Binder substitutions against SMT3

The target is the ubiquitin-like protein SMT3 from Saccharomycetales.

Target sequence: MSDENTPKPENKSDTHINLKVSDGTSEVFFKIKRSTPLKRLMDAFCKRQGKDSSSLRFLFDGHRVNPEDTPEDLDMEESDVIEAHREQVGGYIEFSCASGC

Starting minibinder sequence: PNVSKEEIKNFFKKQYRENKDDPKKIAEELMKRFFPQYKSPEIQYFLYDQLLANVIIALDDIEHDEDEEKGLEEQAEVAADEIKKLFKKAN

The predicted pose of the binder on its target:
Amino acid sequence: MSDENTPKPENKSDTHINLKVSDGTSEVFFKIKRSTPLKRLMDAFCKRQGKDSSSLRFLFDGHRVNPEDTPEDLDMEESDVIEAHREQVGGYIEFSCASGC
Amino acid sequence: PNVSKEEIKNFFKKQYRENKDDPKKIAEELMKRFFPQYKSPEIQYFLYDQLLANVIIALDDIEHDEDEEKGLEEQAEVAADEIKKLFKKAN
């Protein structure tokens, strides 16, 4: 029932949170600290696709996630979902190297 | 795939020490070590994609930690958990 002997554990496992990022075609799971800026998550997600972080926007609960926001700031909970959407850039001139990039 | 969490953690630490500037290499080695039976390109891409994303986060987090060794231990634990989840999902 209850613990008979309670060792002196320093349980800091709650300092991390599992988050899911979905872009509609794939889902990636991240485990980060609650104090970690979501910029790191967004950069990692974009980097795996070989794209800049400016090519995607991330939404949580219908609101755009800012790079300086943390899971703690947004009051995120275990297994929360962040939606990644393609950034609509009307009139955007895509920078691409000719051969040799 | 009778891989203990401790074995995954030790392998991750080894890869970090050898290839910490190359997250793609680390993800490739993890995939070779723990998922060698998957030959389908779709499954390989899925596993690699998951592994690479988590490796990038882990390396960045370790690099910004004041105690690199403790940070590495924590991230090895995270990686082990994620790899075990991938095993369960594949079954």
């Amino acid at each position: 029932m209850s613990d008979e002997n309670t060792p002196k554990p320093e349980n800091k496992s709650d300092t991390h949170i599992n988050l899911k990022v979905s872009d509609g075609t794939s889902e990636v799971f991240f485990k980060i600290k609650r104090s970690t800026p979501l910029k790191r998550l967004m950069d990692a997600f974009c980097k795996r696709q070989g794209k800049d972080s400016s090519s995607l926007r991330f939404l949580f609960d219908g609101h755009r996630v800012n790079p300086e926001d943390t899971p703690e700031d947004l009051d995120m909970e275990e297994s929360d979902v962040i939606e990644a959407h393609r950034e609509q850039v009307g009139g955007y001139i895509e920078f691409s190297c000719a051969s040799g990039c | 795939p009778n891989v203990s969490k401790e074995e995954i953690k030790n392998f991750f630490k080894k890869q970090y020490r050898e290839n910490k500037d190359d997250p793609k290499k680390i993800a490739e080695e993890l995939m070779k070590r723990f998922f060698p039976q998957y030959k389908s390109p779709e499954i390989q891409y899925f596993l690699y994609d998951q592994l690479l994303a988590n490796v990038i986060i882990a390396l960045d987090d370790i690099e910004h930690d004041e105690d690199e060794e403790k940070g590495l231990e924590e991230q090895a634990e995270v990686a082990a958990d994620e790899i075990k989840k991938l095993f369960k999902k594949a079954n």

All structures and binding outcomes here are computed predictions, untested by experiment.

1. The first trial combines Q50L and N54W. Binder Gln50 hydrogen-bonds to the backbone of target Glu27 and Phe29 and touches Val28, while binder Asn54 bonds to the Phe29 backbone. Predicted binding is greatly reduced, so the start remains the running best. No reliable bound arrangement emerges, possibly because both polar links to the target strand are removed.

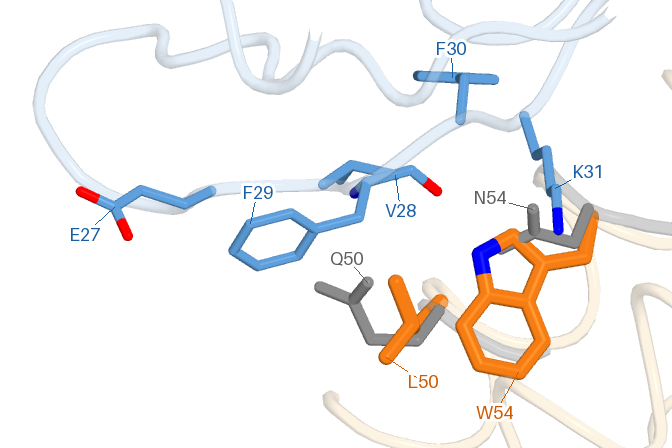
Q50L and N54W overlaid on the earlier pose, with old side chains gray, new ones orange, and target Glu27 through Lys31 blue. Each close-up shows one of several predicted models, with close polar atoms joined by dashes; the text counts only contacts that most of the models share.

2. N54L replaces the same backbone-binding amide, and D61E lengthens a binder acid that forms a salt bridge with target Arg40. The pair is computed to be very unfavorable, and the binder's placement becomes uncertain. Leucine's inability to form side-chain hydrogen bonds is a plausible cause, though the longer acid may contribute.

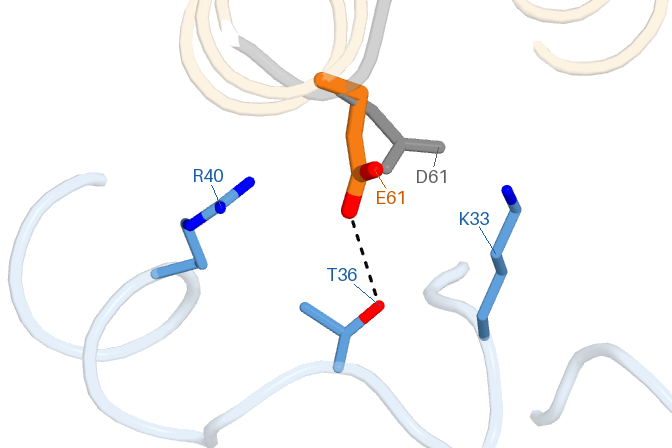
D61E beside target Lys33, Thr36 and Arg40.

3. A53L enlarges a binder alanine resting against target Phe30. This is predicted to destabilize the complex severely. No dependable pose results, which suggests that the binder helix lies too close to the target here to admit leucine.

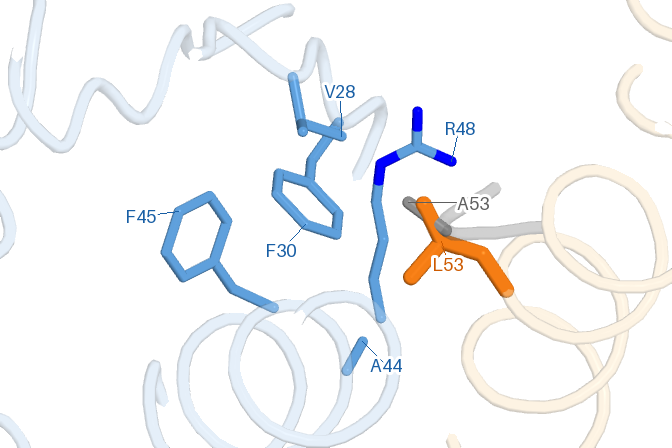
A53L among target Val28, Phe30, Ala44, Phe45 and Arg48.

4. N54S and D61Y change the binder's partners for the target Phe29 backbone and Arg40. Together they are expected to hurt binding badly, and the model settles on no clear complex. Serine may be too short to reach the strand, and tyrosine lacks the negative charge, but these effects cannot be separated.

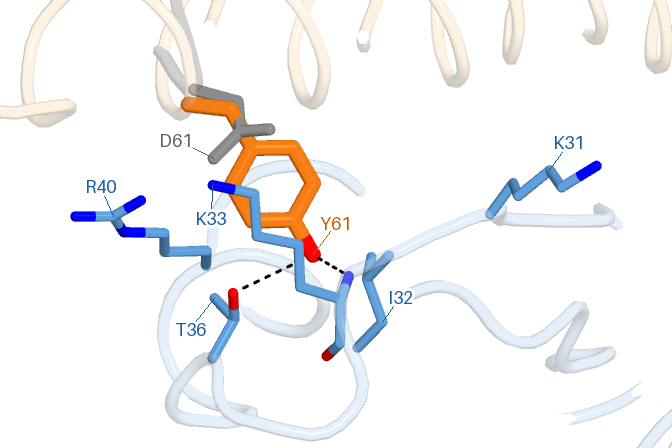
D61Y near target Lys33, Thr36 and Arg40.

5. I57F replaces a binder isoleucine lying against target Phe30, Ile32, Arg40 and Ala44. Predicted binding is greatly improved, and this variant becomes the running best. Phe57 trades the Ala44 contact for target Thr36 and Leu41, and its larger ring probably fills the space between strand and helix more completely. Elsewhere, binder Ala53, Ile56 and Lys85 gain contacts with target Val28, Arg48 and Asn18, respectively.

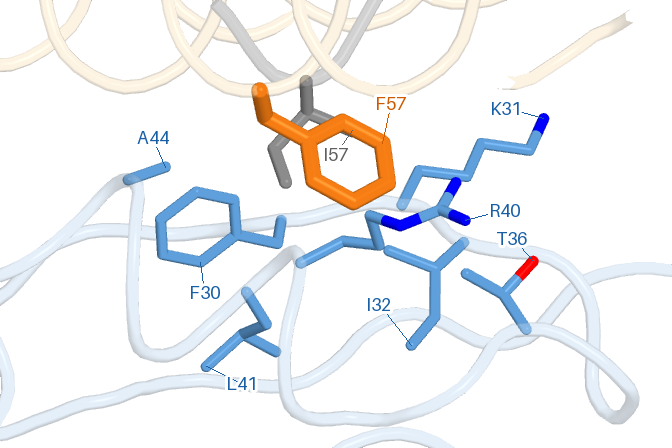
I57F among target Phe30, Ile32, Thr36, Arg40, Leu41 and Ala44.

6. Binder Asp49 forms a salt bridge with target Arg48, and D49Y exchanges it for a neutral aromatic residue. The substitution is predicted to diminish binding sharply. Its contacts cannot be assigned reliably, but lost charge pairing and added bulk are both plausible causes.

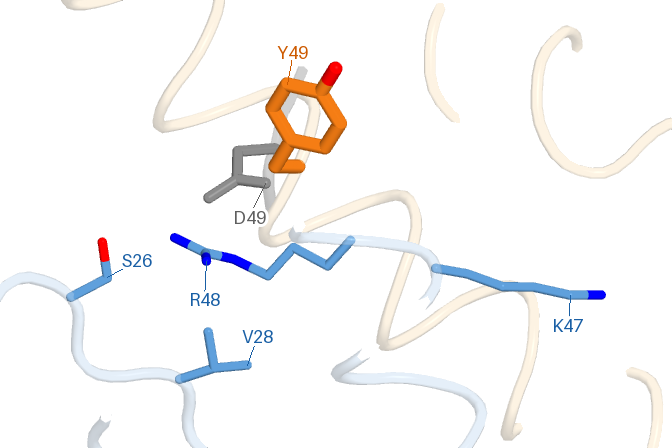
D49Y with target Ser26, Val28, Lys47 and Arg48.

7. H64W enlarges a binder histidine that leans on target Arg40. The change is computed to be unfavorable. Tryptophan touches the same arginine, so the contacts do not explain the decline.

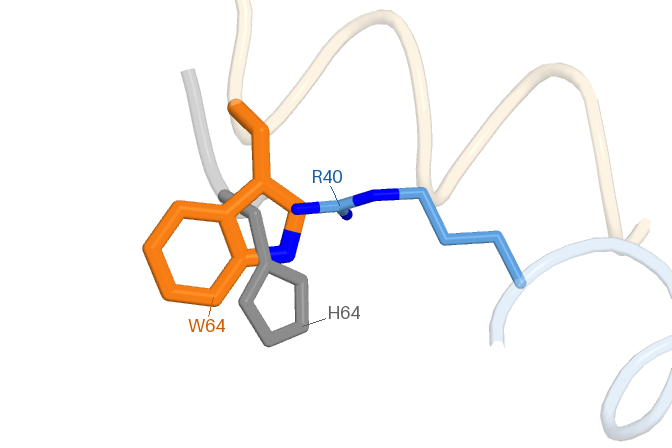
H64W beside target Arg40.

8. F57M puts a flexible chain in place of the binder ring touching target Phe30, Ile32, Thr36, Arg40 and Leu41. Predicted binding is much reduced. Methionine gains target Ala44 but loses Thr36 and Arg40, while binder Gln50 and Asn54 each lose a bond to the target backbone. The ring may therefore help seat the surrounding helix.

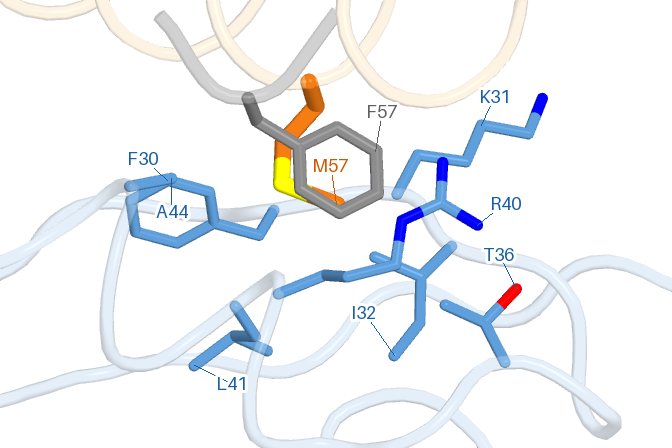
F57M among target Phe30, Ile32, Thr36, Arg40, Leu41 and Ala44.

9. Q50N shortens the binder amide that bonds to the backbone of target Glu27 and Phe29. It is predicted to stabilize the complex and joins I57F in the running best. Asn50 keeps those bonds and touches target Val28, which binder Ala53 releases, while binder Phe46 reaches target Phe29. The shorter side chain may draw the helix closer to the strand.

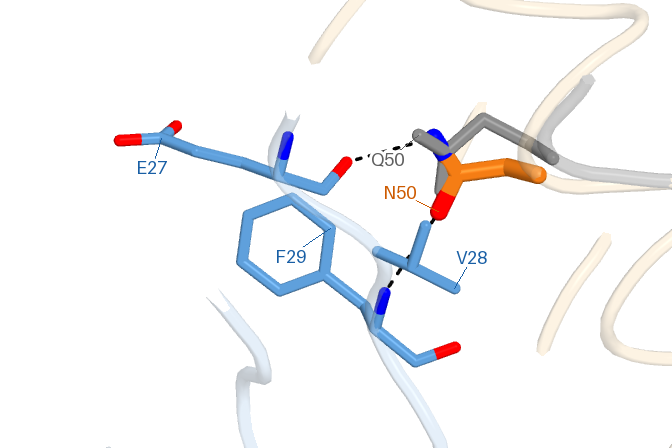
Q50N alongside target Glu27, Val28 and Phe29.

10. F57D introduces an acid where the binder's ring nestles against target Ile32, Leu41 and their neighbors. This is expected to hurt binding severely. No credible complex is found, probably because aspartate underfills a largely nonpolar pocket and its charge is costly to bury.

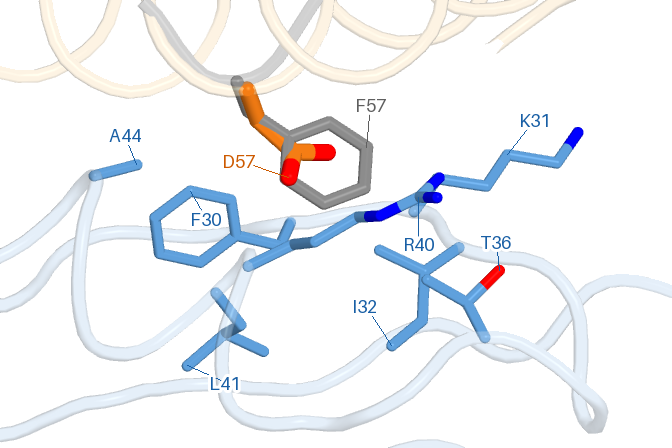
F57D overlaid on the earlier pose, near target Phe30, Ile32, Arg40 and Leu41.

11. D49N neutralizes the binder acid paired with target Arg48, and I56V trims a side chain touching target Ala44, Lys47 and Arg48. The combination is computed to be highly unfavorable and leaves the binding geometry unresolved. A lost salt bridge would fit trial 6, although poorer packing by valine could also matter.

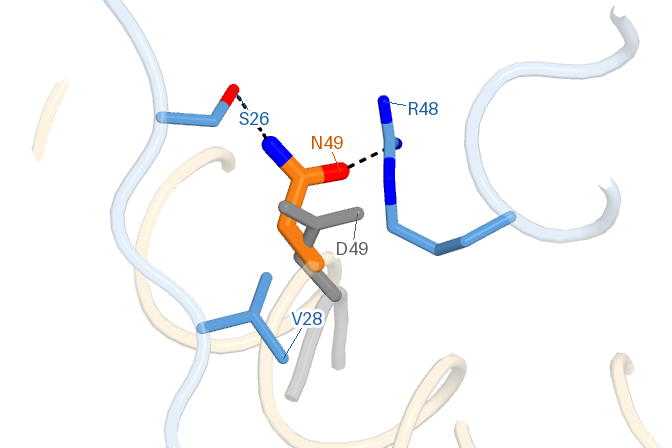
D49N near target Ser26, Val28 and Arg48.

12. On the binder's fourth helix, E82I and K85L replace a glutamate touching target Lys31 and a lysine hydrogen-bonded to target Asn18. The pair is predicted to boost binding, and both enter the running best. Ile82 now meets target Phe30, and Leu85 meets Phe29. Covering these aromatic residues with nonpolar side chains is the likely benefit, though neither substitution is tested alone.

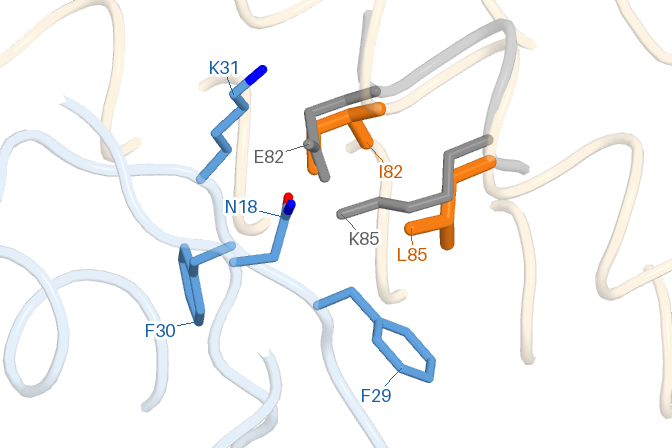
E82I and K85L with target Asn18, Phe29, Phe30 and Lys31.

13. N50L swaps the binder amide bonded to the target's Glu27 and Phe29 backbone for a hydrocarbon of similar size. Predicted binding is strongly reduced. Leucine touches Phe29 without those bonds, and binder Asp60 loses its salt bridge to target Arg40. Nonpolar contact apparently cannot replace hydrogen bonding here.

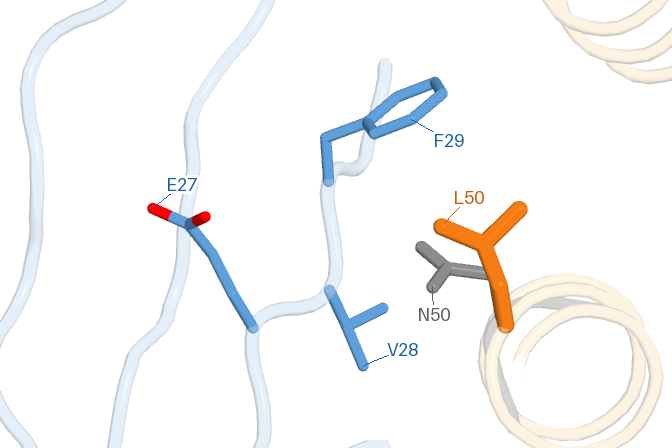
N50L alongside target Glu27, Val28 and Phe29.

14. D49Q and F57M alter the binder's salt bridge to target Arg48 and its ring in the pocket by Ile32 and Leu41. They are predicted to destabilize the complex. Gln49 hydrogen-bonds to Arg48, while Met57 gains target Phe30 and loses Thr36. Either the missing charge or the missing ring could be responsible.

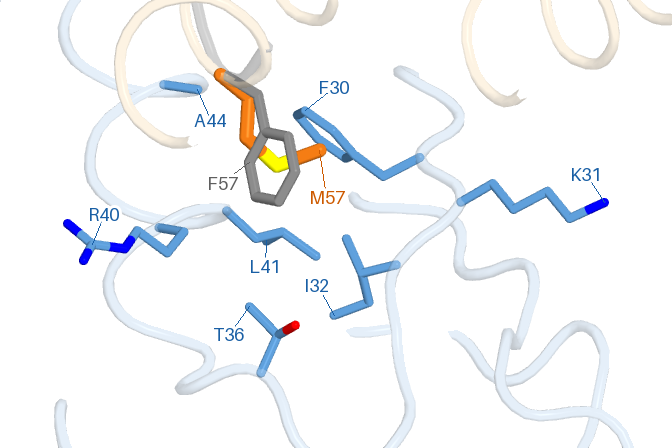
F57M with target Phe30, Ile32, Thr36, Arg40, Leu41 and Ala44.

15. L85Q places a polar residue where binder leucine contacts target Phe29. Predicted binding is essentially unchanged, and the running best keeps leucine. Glutamine hydrogen-bonds to target Asn18, perhaps offsetting the lost packing. The gain in trial 12 thus seems not to require a nonpolar residue at position 85.

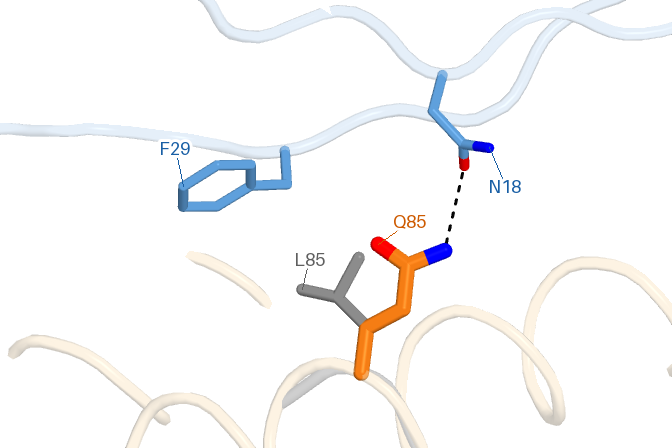
L85Q with target Asn18 and Phe29.

16. I56W enlarges the binder residue lying against target Ala44, Lys47 and Arg48. The effect is computed to be about neutral, so isoleucine stays. Tryptophan gives up Arg48 but adds a hydrogen bond to the Lys47 backbone, which may be an even exchange.

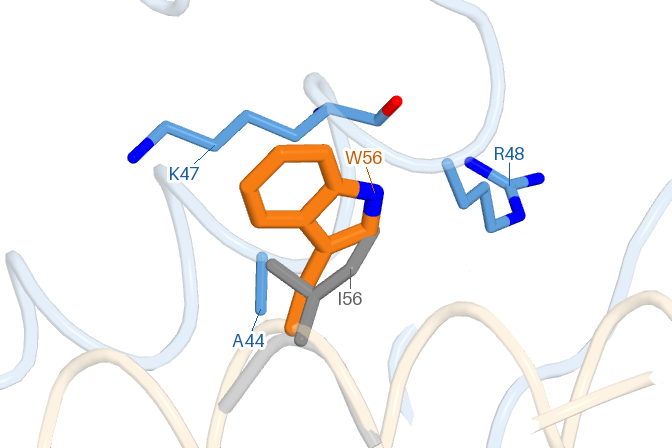
I56W against target Ala44, Lys47 and Arg48.

17. N50V removes a binder amide bonded to the target strand, while D60E lengthens an acid paired with target Arg40. The two are predicted to diminish binding greatly, and the binder cannot be placed with confidence. Valine's lack of polar groups is a likely cause given trial 13, but D60E may share the blame.

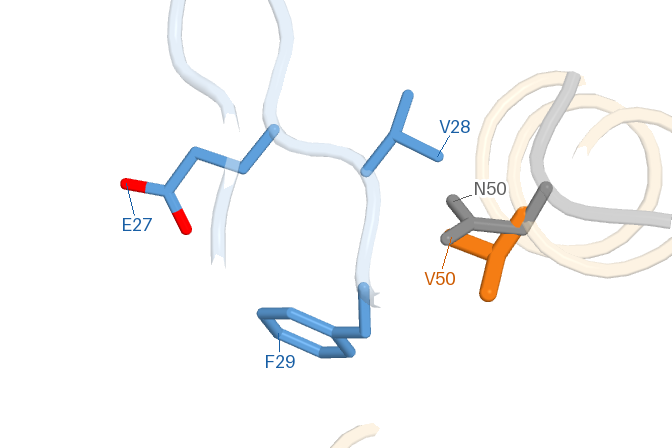
N50V alongside target Glu27, Val28 and Phe29.

18. K89I replaces a binder lysine resting on target Phe29. Predicted binding stays about level, and the running best retains lysine. Isoleucine makes the same contact, suggesting that the charge matters little.

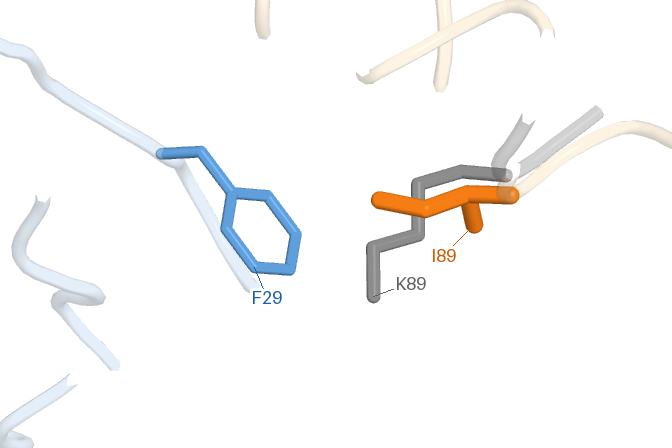
K89I beside target Phe29.

19. N50M puts a longer, nonpolar chain at the binder position that touches target Val28 and bonds to the Glu27 and Phe29 backbone. It is computed to be very unfavorable. Methionine lies against Val28 and Phe29 but loses the hydrogen bonds, again pointing to a need for the amide.

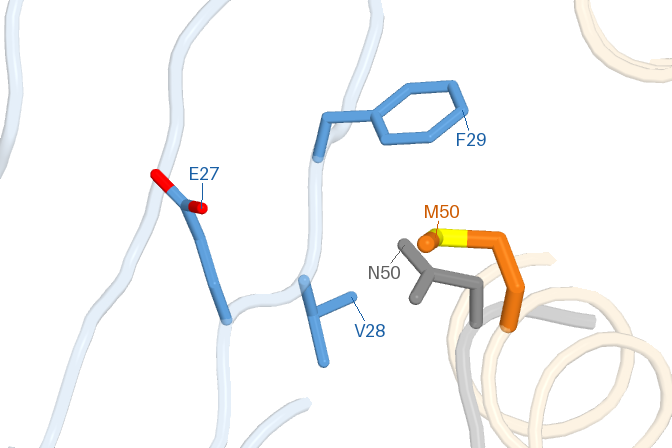
N50M alongside target Glu27, Val28 and Phe29.

The best design overall comes from trial 12 and carries Q50N, I57F, E82I and K85L. Its interface is modelled with confidence, and predicted binding is greatly improved over the start.

Final sequence: PNVSKEEIKNFFKKQYRENKDDPKKIAEELMKRFFPQYKSPEIQYFLYDNLLANVIFALDDIEHDEDEEKGLEEQAEVAADIIKLLFKKAN

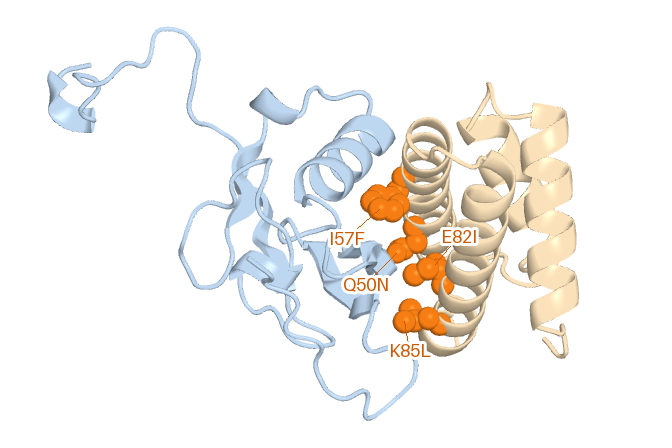
The final complex, with the target pale blue, the binder pale orange, and side chains that differ from the start as orange spheres.

The predictions favor a binder whose third helix carries the interface, spanning the target's strand and helix. Binder position 57 does best with phenylalanine, which reaches target Ile32, Thr36 and Leu41. Position 50 calls for an amide, preferably asparagine, to bond with the strand backbone, and position 53 appears to need a small residue. The favored design also keeps binder Asn54 on that backbone, Asp49 against target Arg48, and Asp60 and Asp61 against target Arg40, although positions 54, 60 and 61 are only ever changed alongside another substitution.

On the binder's fourth helix, the predictions favor Ile82 and Leu85 together over the original charged pair, and glutamine serves about as well at 85. Binder positions 56 and 89 tolerate tryptophan and isoleucine, respectively. The changes to avoid are nonpolar residues at 50, leucine at 53, methionine or aspartate at 57, tryptophan at 64, and probably any loss of the negative charge at 49.